Engineer: A phenylalanine on one of the target's helices sits surrounded by side chains from our nanobody. The target is the Stage 0 sporulation protein A homolog from Eubacteriales.

Target sequence: MNYIIADPDSQNSLELKKLLDGCEILDSQGMYPTFSAAEKDSLEHPPDIAFIRLGKAELNGLRLAVMIRERNPLSQVIFISSQKEDAVEAFEYEADGFLLMPFSQQTIGQLLRQAFGRKK

Starting nanobody: QVQLVESGGGLVQPGGSLRLSCAASGSISEVLLMGWYRQAPGEQRESVASMDDYGIADYADSVKGRFTISRDNAKNTVALQMNSLKPEDTAVYYCHAVIRQTQLIMFYWGQGTQVTVSS

Predicted complex (target, then binder):
């Protein structure tokens, strides 16, 4: 499965990618700090999974998620935030899940089991 | 793993009342939001009422003054008291919850319960 990370904080994107690199079924498509960069790649190559930062003025994460799902309605959308309160907006959008920072390997394992339909 | 279990639907006459209940069970650190959506045949699903973990309720305009949402945080349950029911309230009512499990927040739906308001 191909995934993107859209987050203006490049350190955060790299941290998340390092944890996801441990998942053999996941292939990084790219990391994008801006809406324009993520949009351009996603229009040509709609991802299977999008990790999208919320709560950053530099990136309208909800609008990006809408655009990605218009191209591939089966795209899985996982929002990322340091604020748990953003999860209500993620629910109203019908996201597939929400990651609260900071990340951990255990949380990524839970995400793969619960958000992507795999049961143990 | 988290499950939502709904109860309390049924058939009532116009002007009647029903009480829906929903309990969340499983691996739960925090319940950030619980509430109900409803869907009538041929209609889009719509929000009815919700309550956050601070006790702030939000209601659809069509149910304000007739429906009351309440939560029991110790039991991770939410209830919807539906008074002065109208035929337009006929729908399948779905419990929903926004639930935190450590740093993963997931969204859960119940299986739905039928509410029918008919003469």

Numbering runs sequentially along each chain, not by an antibody scheme. How do the two meet?

Analyst: That residue is the target's Phe91, and the binder's Leu33, Tyr37, His96, Val98, Phe107 and Trp109 gather around it. The binder's CDR3 loop also forms backbone hydrogen bonds with a target strand at Phe98 and Leu100, while CDR1 meets target Lys84. All structures and binding changes here are computed predictions, not measurements. Each variant is built on and compared with the reference, the best design so far.

Engineer: Which way is L32G, in CDR1, predicted to shift affinity?

Analyst: Sharply downward. Leu32 rests against target Lys84, and the glycine variant has no reliable pose. Losing that nonpolar contact, or loosening the loop, may be responsible.

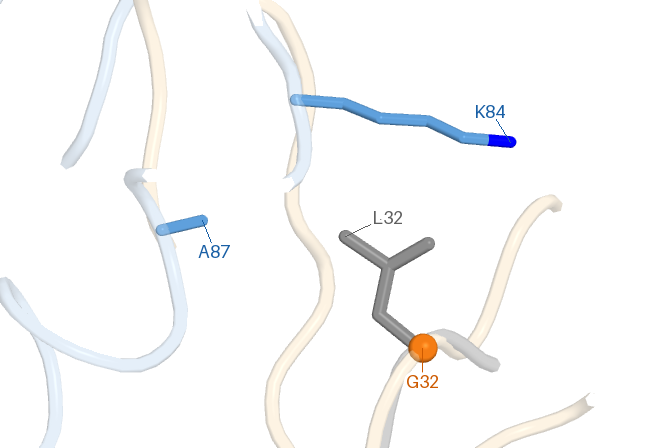
L32G overlaid on the reference pose near target Lys84 and Ala87, with the old side chain gray, the new residue orange and target residues blue. These views use one predicted model apiece and draw its polar contacts as dashes; the discussion ignores those that don't recur across predictions.

Engineer: True or false: Q103W, in CDR3, strengthens predicted binding.

Analyst: False; modelled binding gets far weaker. Gln103 lies against target Leu100, pairs with its backbone and hydrogen-bonds to the backbone of target Pro102. The variant cannot be placed with confidence, perhaps because a bulky ring disrupts that arrangement.

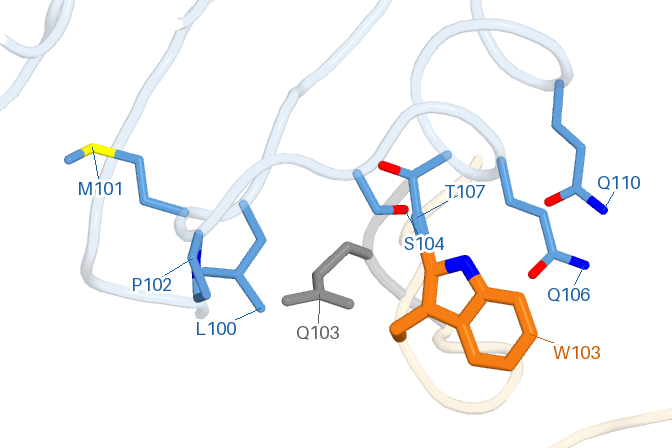
Q103W beside target Leu100, Met101 and Pro102.

Engineer: Judge the L32K variant: does predicted binding drop?

Analyst: Yes, steeply, and no trustworthy pose emerges. Lysine would put a positive charge beside target Lys84, but glycine fares badly too, so the shared cause may be the loss of leucine's packing.

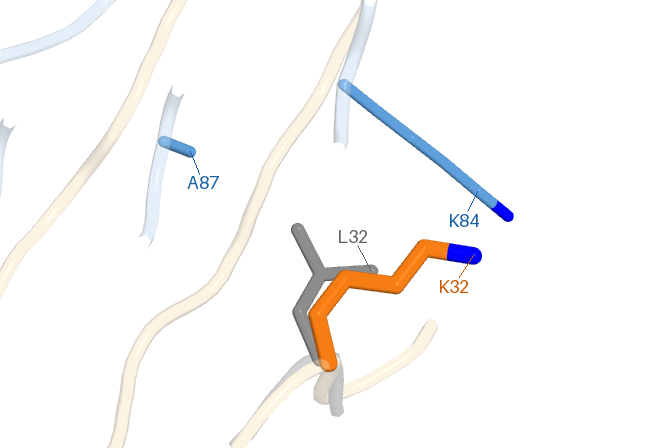
L32K overlaid on the reference pose, with target Lys84 and Ala87.

Engineer: Predict how L104F, in CDR3, shifts affinity.

Analyst: Downward; affinity likely drops. Leu104 nestles against Gln110 and Leu111 on a target helix, whereas phenylalanine meets Thr107 and Gln110. Binder Ile105 gains contact with target Leu100 but loses its backbone bond to Phe98, and binder Tyr108 loses its hydrogen bond to target Gln114. The ring seems to displace the loop.

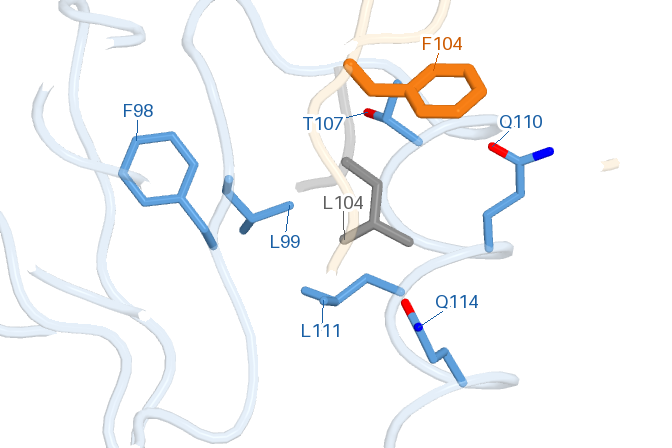
L104F among target Thr107, Gln110 and Leu111.

Engineer: True or false: D53Q, in CDR2, improves modelled binding.

Analyst: False; it is predicted to weaken. Asp53 only grazes target Lys84, and glutamine grazes both Lys84 and Glu85. Such faint contacts explain little, though a negative charge near the lysine may help.

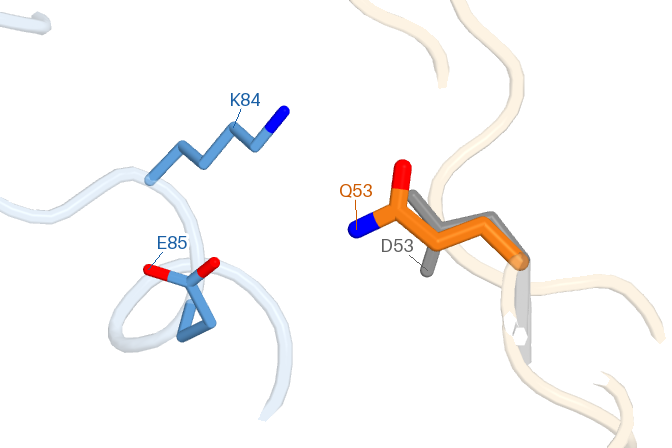
D53Q near target Lys84 and Glu85.

Engineer: Does predicted binding drop with Q101H, in CDR3?

Analyst: Yes, greatly. Gln101 skims target Gln110 and Gln114, while histidine presses against both, and new contacts appear elsewhere, including binder Met106 with target Asp96. But target Lys84 loses its salt bridge to binder Glu30 and its packing with Leu32 and Ile105. Those losses apparently outweigh the gains.

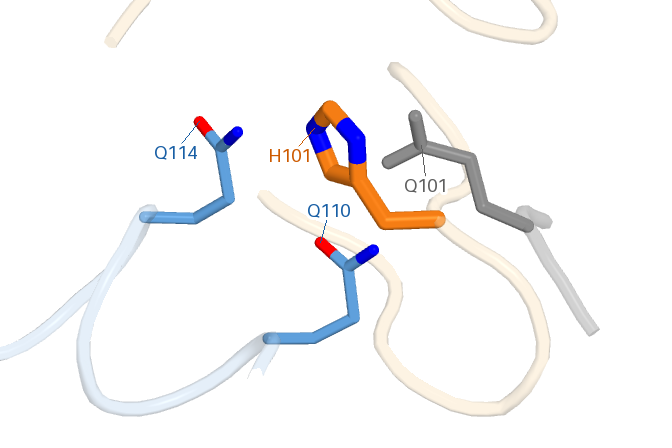
Q101H beside target Gln110 and Gln114.

Engineer: In which direction should Y54W, in CDR2, move affinity?

Analyst: Downward, by prediction. Tyr54 brushes target Glu85, and tryptophan makes no lasting contact. So small a difference leaves the cause unclear.

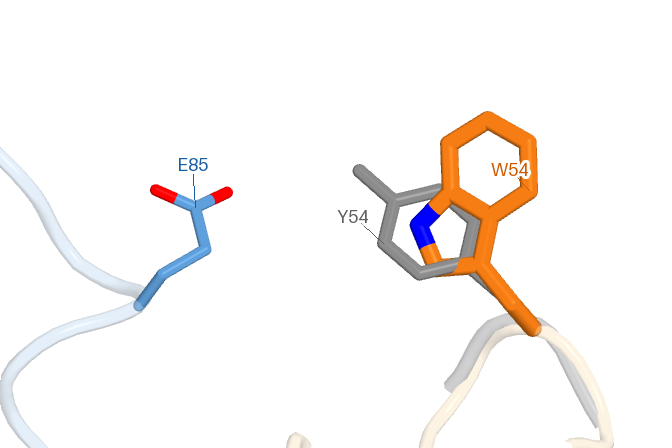
Y54W with target Glu85.

Engineer: True or false: M106A, in CDR3, strengthens computed binding.

Analyst: False; it is expected to weaken. Met106 leans on target Gln114, which alanine scarcely reaches. The backbone bonds to target Phe98 and Leu100 disappear, as does binder Tyr108's bond to Gln114. Methionine may help hold the loop in register with the strand.

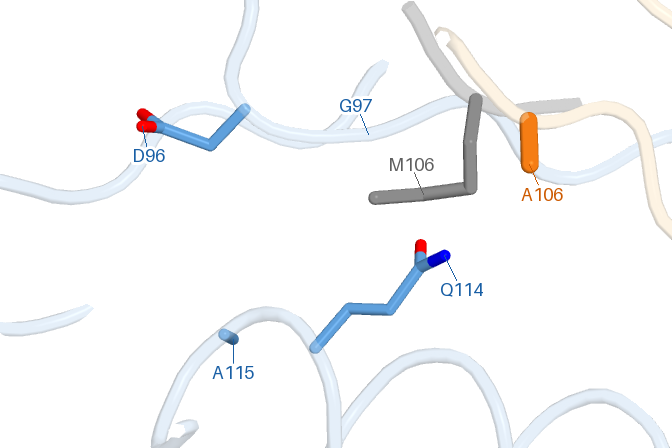
M106A near target Asp96, Gly97, Gln114 and Ala115.

Engineer: Judge L104H: does predicted binding drop?

Analyst: No, it holds about steady, and the reference stays. Like phenylalanine, histidine trades target Leu111 for Thr107 and costs the loop its bonds to Phe98 and Gln114; the backbone bond to Leu100 goes too. However, histidine hydrogen-bonds to target Gln110, which phenylalanine cannot do, and that may compensate.

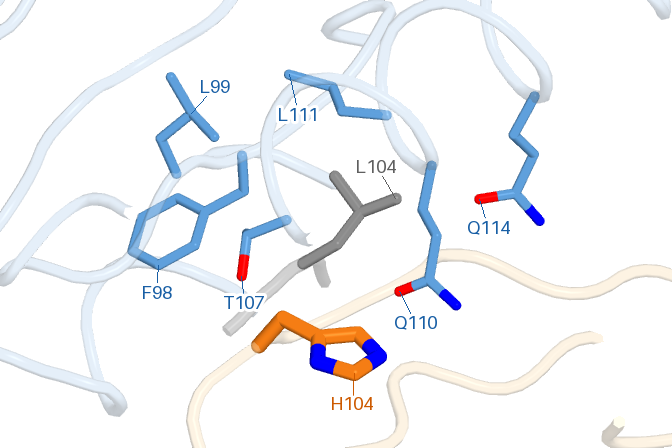
L104H among target Thr107, Gln110 and Leu111.

Engineer: Predict the effect of R100V, in CDR3, on affinity.

Analyst: Computed affinity falls. Arg100 sits close to target Lys84, a like charge, but also lies against target Leu100. Valine keeps no stable contact, so the lost packing probably matters more than any relief from repulsion.

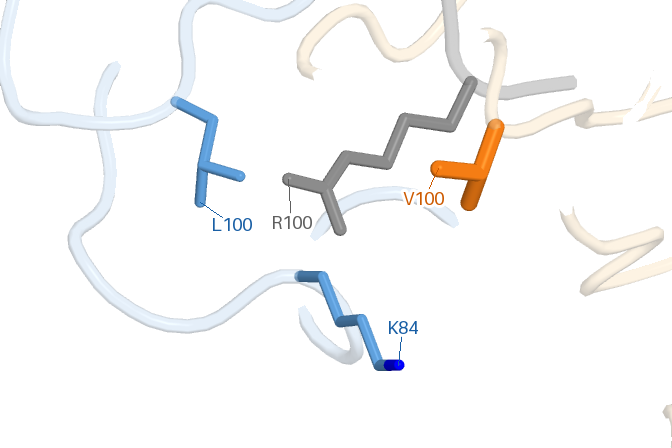
R100V with target Lys84 and Leu100.

Engineer: True or false: M106F strengthens predicted binding.

Analyst: False; it comes out much weaker in the model. Methionine's contact with target Gln114 gives way to an uncertain pose. Together with the alanine result, this suggests the position needs both length and flexibility.

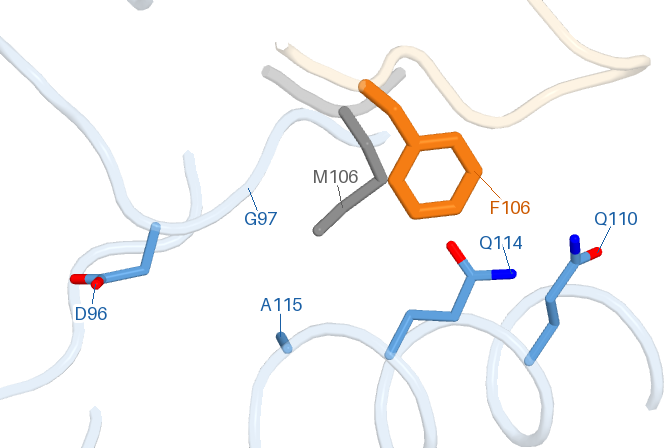
M106F near target Asp96, Gln114 and Ala115.

Engineer: Does modelled binding drop with Y108F, in CDR3?

Analyst: Yes, it drops. The substitution removes tyrosine's hydroxyl, and the hydrogen bond to target Gln114 goes with it, which is the likely cause. Binder Arg100 also ceases to crowd target Lys84, without rescuing the variant.

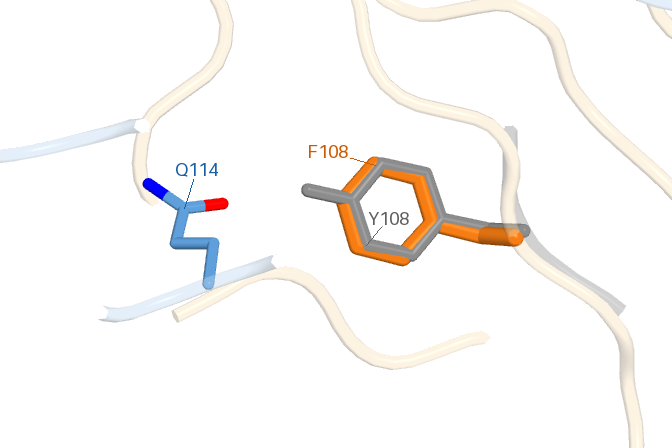
Y108F with target Gln114.

Engineer: Which way does Q103G shift predicted affinity?

Analyst: Far downward. Glycine hardly reaches target Leu100, the position's bonds to Leu100 and Pro102 vanish, and binder Ile105 loses its backbone bond to target Phe98. Since tryptophan also does poorly, glutamine's size and polarity may both support the strand pairing.

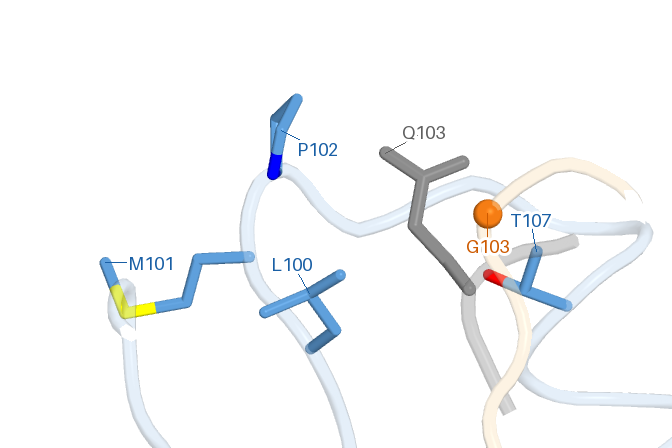
Q103G beside target Leu100, Met101 and Pro102.

Engineer: True or false: V98F, in CDR3, improves computed binding.

Analyst: False; a large loss is predicted. Val98 fits against target Ala87 and Phe91, and the variant finds no convincing pose. An aromatic ring is probably too big for that space.

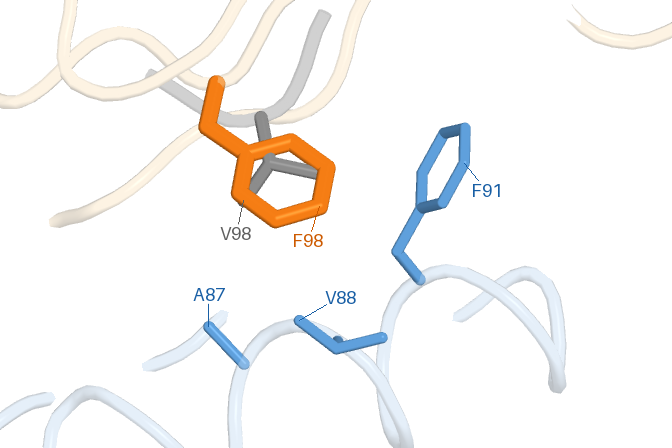
V98F facing target Ala87, Val88 and Phe91.

Engineer: Judge V98I: does predicted binding drop?

Analyst: No, it climbs, and this variant becomes the reference. Isoleucine keeps the contacts with target Ala87 and Phe91 and also reaches Val88. One extra carbon seems to fill a hydrophobic gap that phenylalanine would overfill.

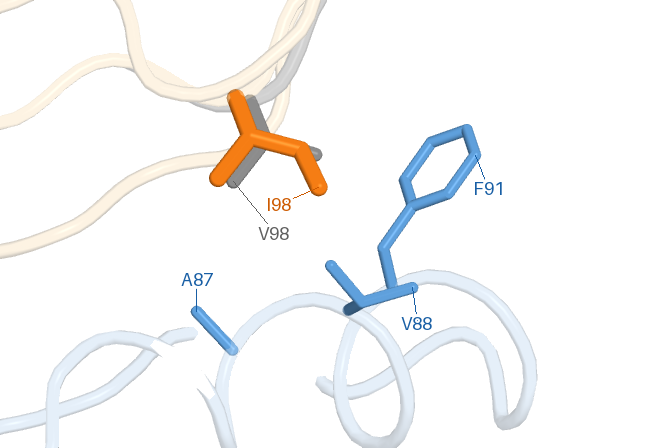
V98I facing target Ala87, Val88 and Phe91.

Engineer: With V98I carried forward, predict how M106F shifts affinity.

Analyst: Steeply downward again, by prediction. In this reference, Met106 touches target Gln114 and Ala115, and phenylalanine keeps only Gln114. Binder Leu104 gains target Thr107, but binder Gln101 loses a hydrogen bond to Gln114, and binder Phe107 leaves target Gly97. The rigid ring still appears to fit poorly.

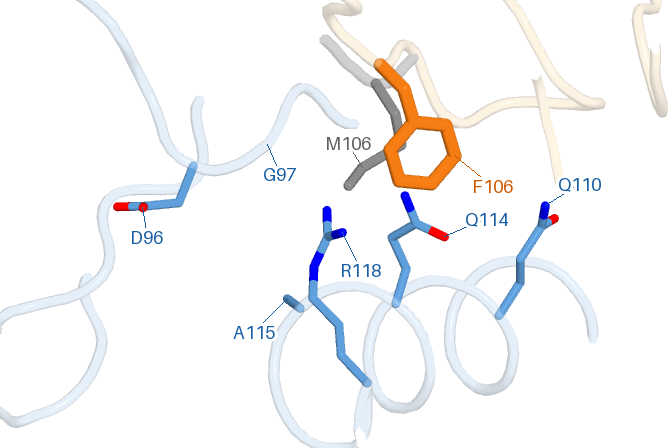
M106F near target Gly97, Gln114, Ala115 and Arg118.

Engineer: True or false: D52N, in CDR2, strengthens predicted binding.

Analyst: True; modelled binding improves, and D52N joins V98I in the reference. Neither aspartate nor asparagine stays in contact with the target, so contacts don't explain the gain. Removing the charge might act indirectly on the loop.

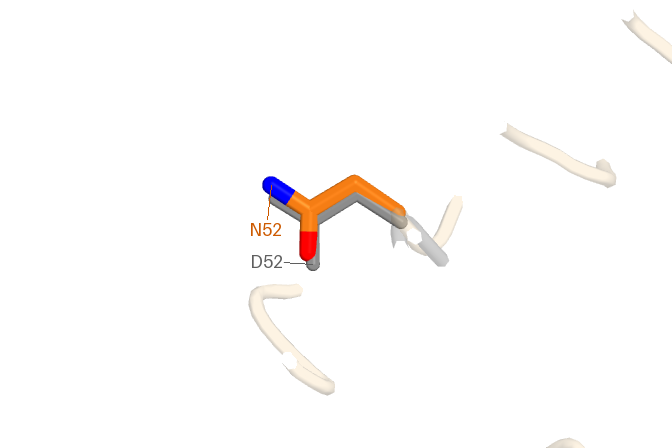
D52N, with no target residue near enough to be drawn.

Engineer: Does computed binding drop with I105R, in CDR3?

Analyst: Yes, severely. Ile105 tucks among target Lys84, Ala87 and Phe98 and pairs with the Phe98 backbone. The arginine variant has no dependable pose, plausibly because it pushes a positive charge into a largely nonpolar spot beside a lysine.

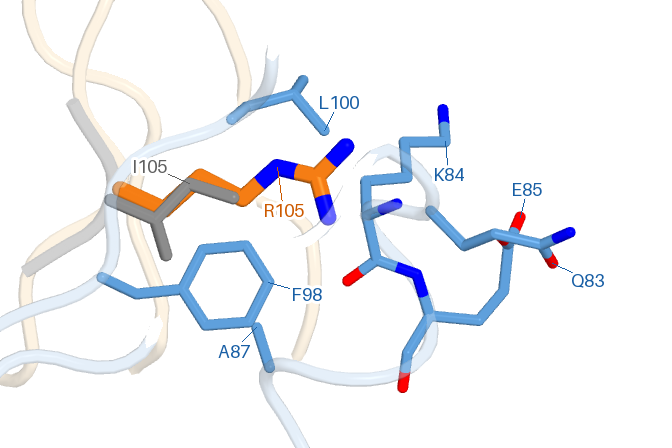
I105R overlaid on the reference pose, with target Lys84, Ala87, Phe98 and Leu100.

Engineer: Predict the direction in which E30S, in CDR1, shifts affinity.

Analyst: Neither direction; expected affinity is about unchanged, and the reference keeps Glu30. Serine gives up the salt bridge to target Lys84 and makes no persistent contact, so that bridge seems dispensable here.

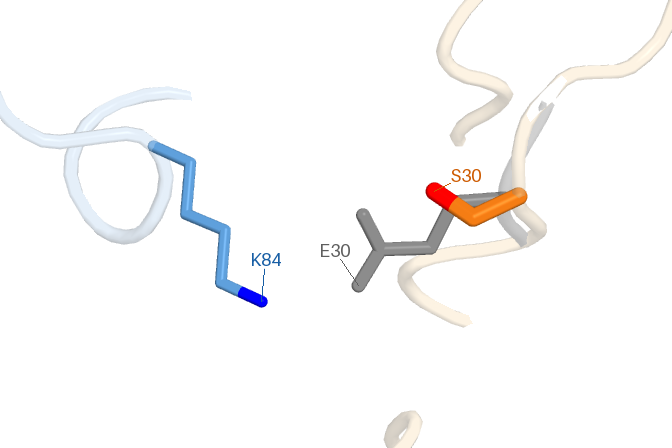
E30S with target Lys84.

Engineer: Which design comes out best overall?

Analyst: The one carrying V98I and D52N, which has a confidently modelled interface and is predicted to bind far better than the start.

Final sequence: QVQLVESGGGLVQPGGSLRLSCAASGSISEVLLMGWYRQAPGEQRESVASMNDYGIADYADSVKGRFTISRDNAKNTVALQMNSLKPEDTAVYYCHAIIRQTQLIMFYWGQGTQVTVSS

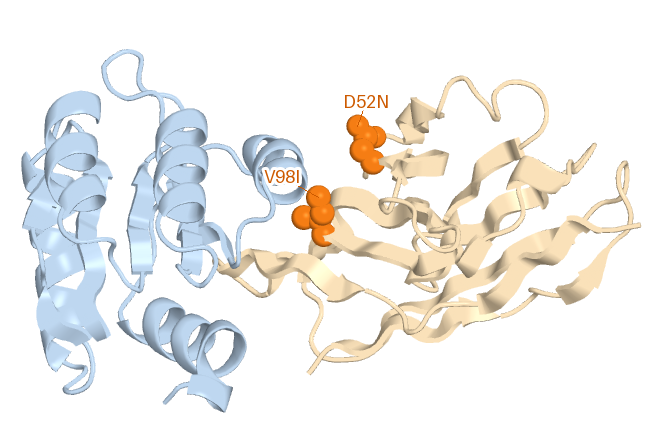
The whole final complex, with the target pale blue, the binder pale orange and the V98I and D52N side chains as orange spheres.

Engineer: What does this target want from a binder?

Analyst: The predictions favor closely fitted hydrophobic cover over target Ala87, Val88 and Phe91, with isoleucine at binder position 98 and aromatic neighbors around Phe91. They also favor a CDR3 backbone paired with target Phe98 and Leu100, supported by polar Gln103, aliphatic Ile105 and flexible Met106 in the binder, with Arg100 long enough to reach the strand.

Along the target helix bearing Gln110 and Gln114, they favor binder Tyr108's hydroxyl and either leucine or histidine at 104. Near target Lys84, they favor keeping binder Leu32 and Asp53, which forms a salt bridge with it in the final design, while Glu30 can give way to serine. Elsewhere in the binder, they favor Asn52, Tyr54 and Gln101.

The substitutions to avoid, on these predictions, are bulky rings at binder positions 98, 103, 104 and 106, positive charges at 32 and 105, and shortened side chains at 32, 100, 103 and 106.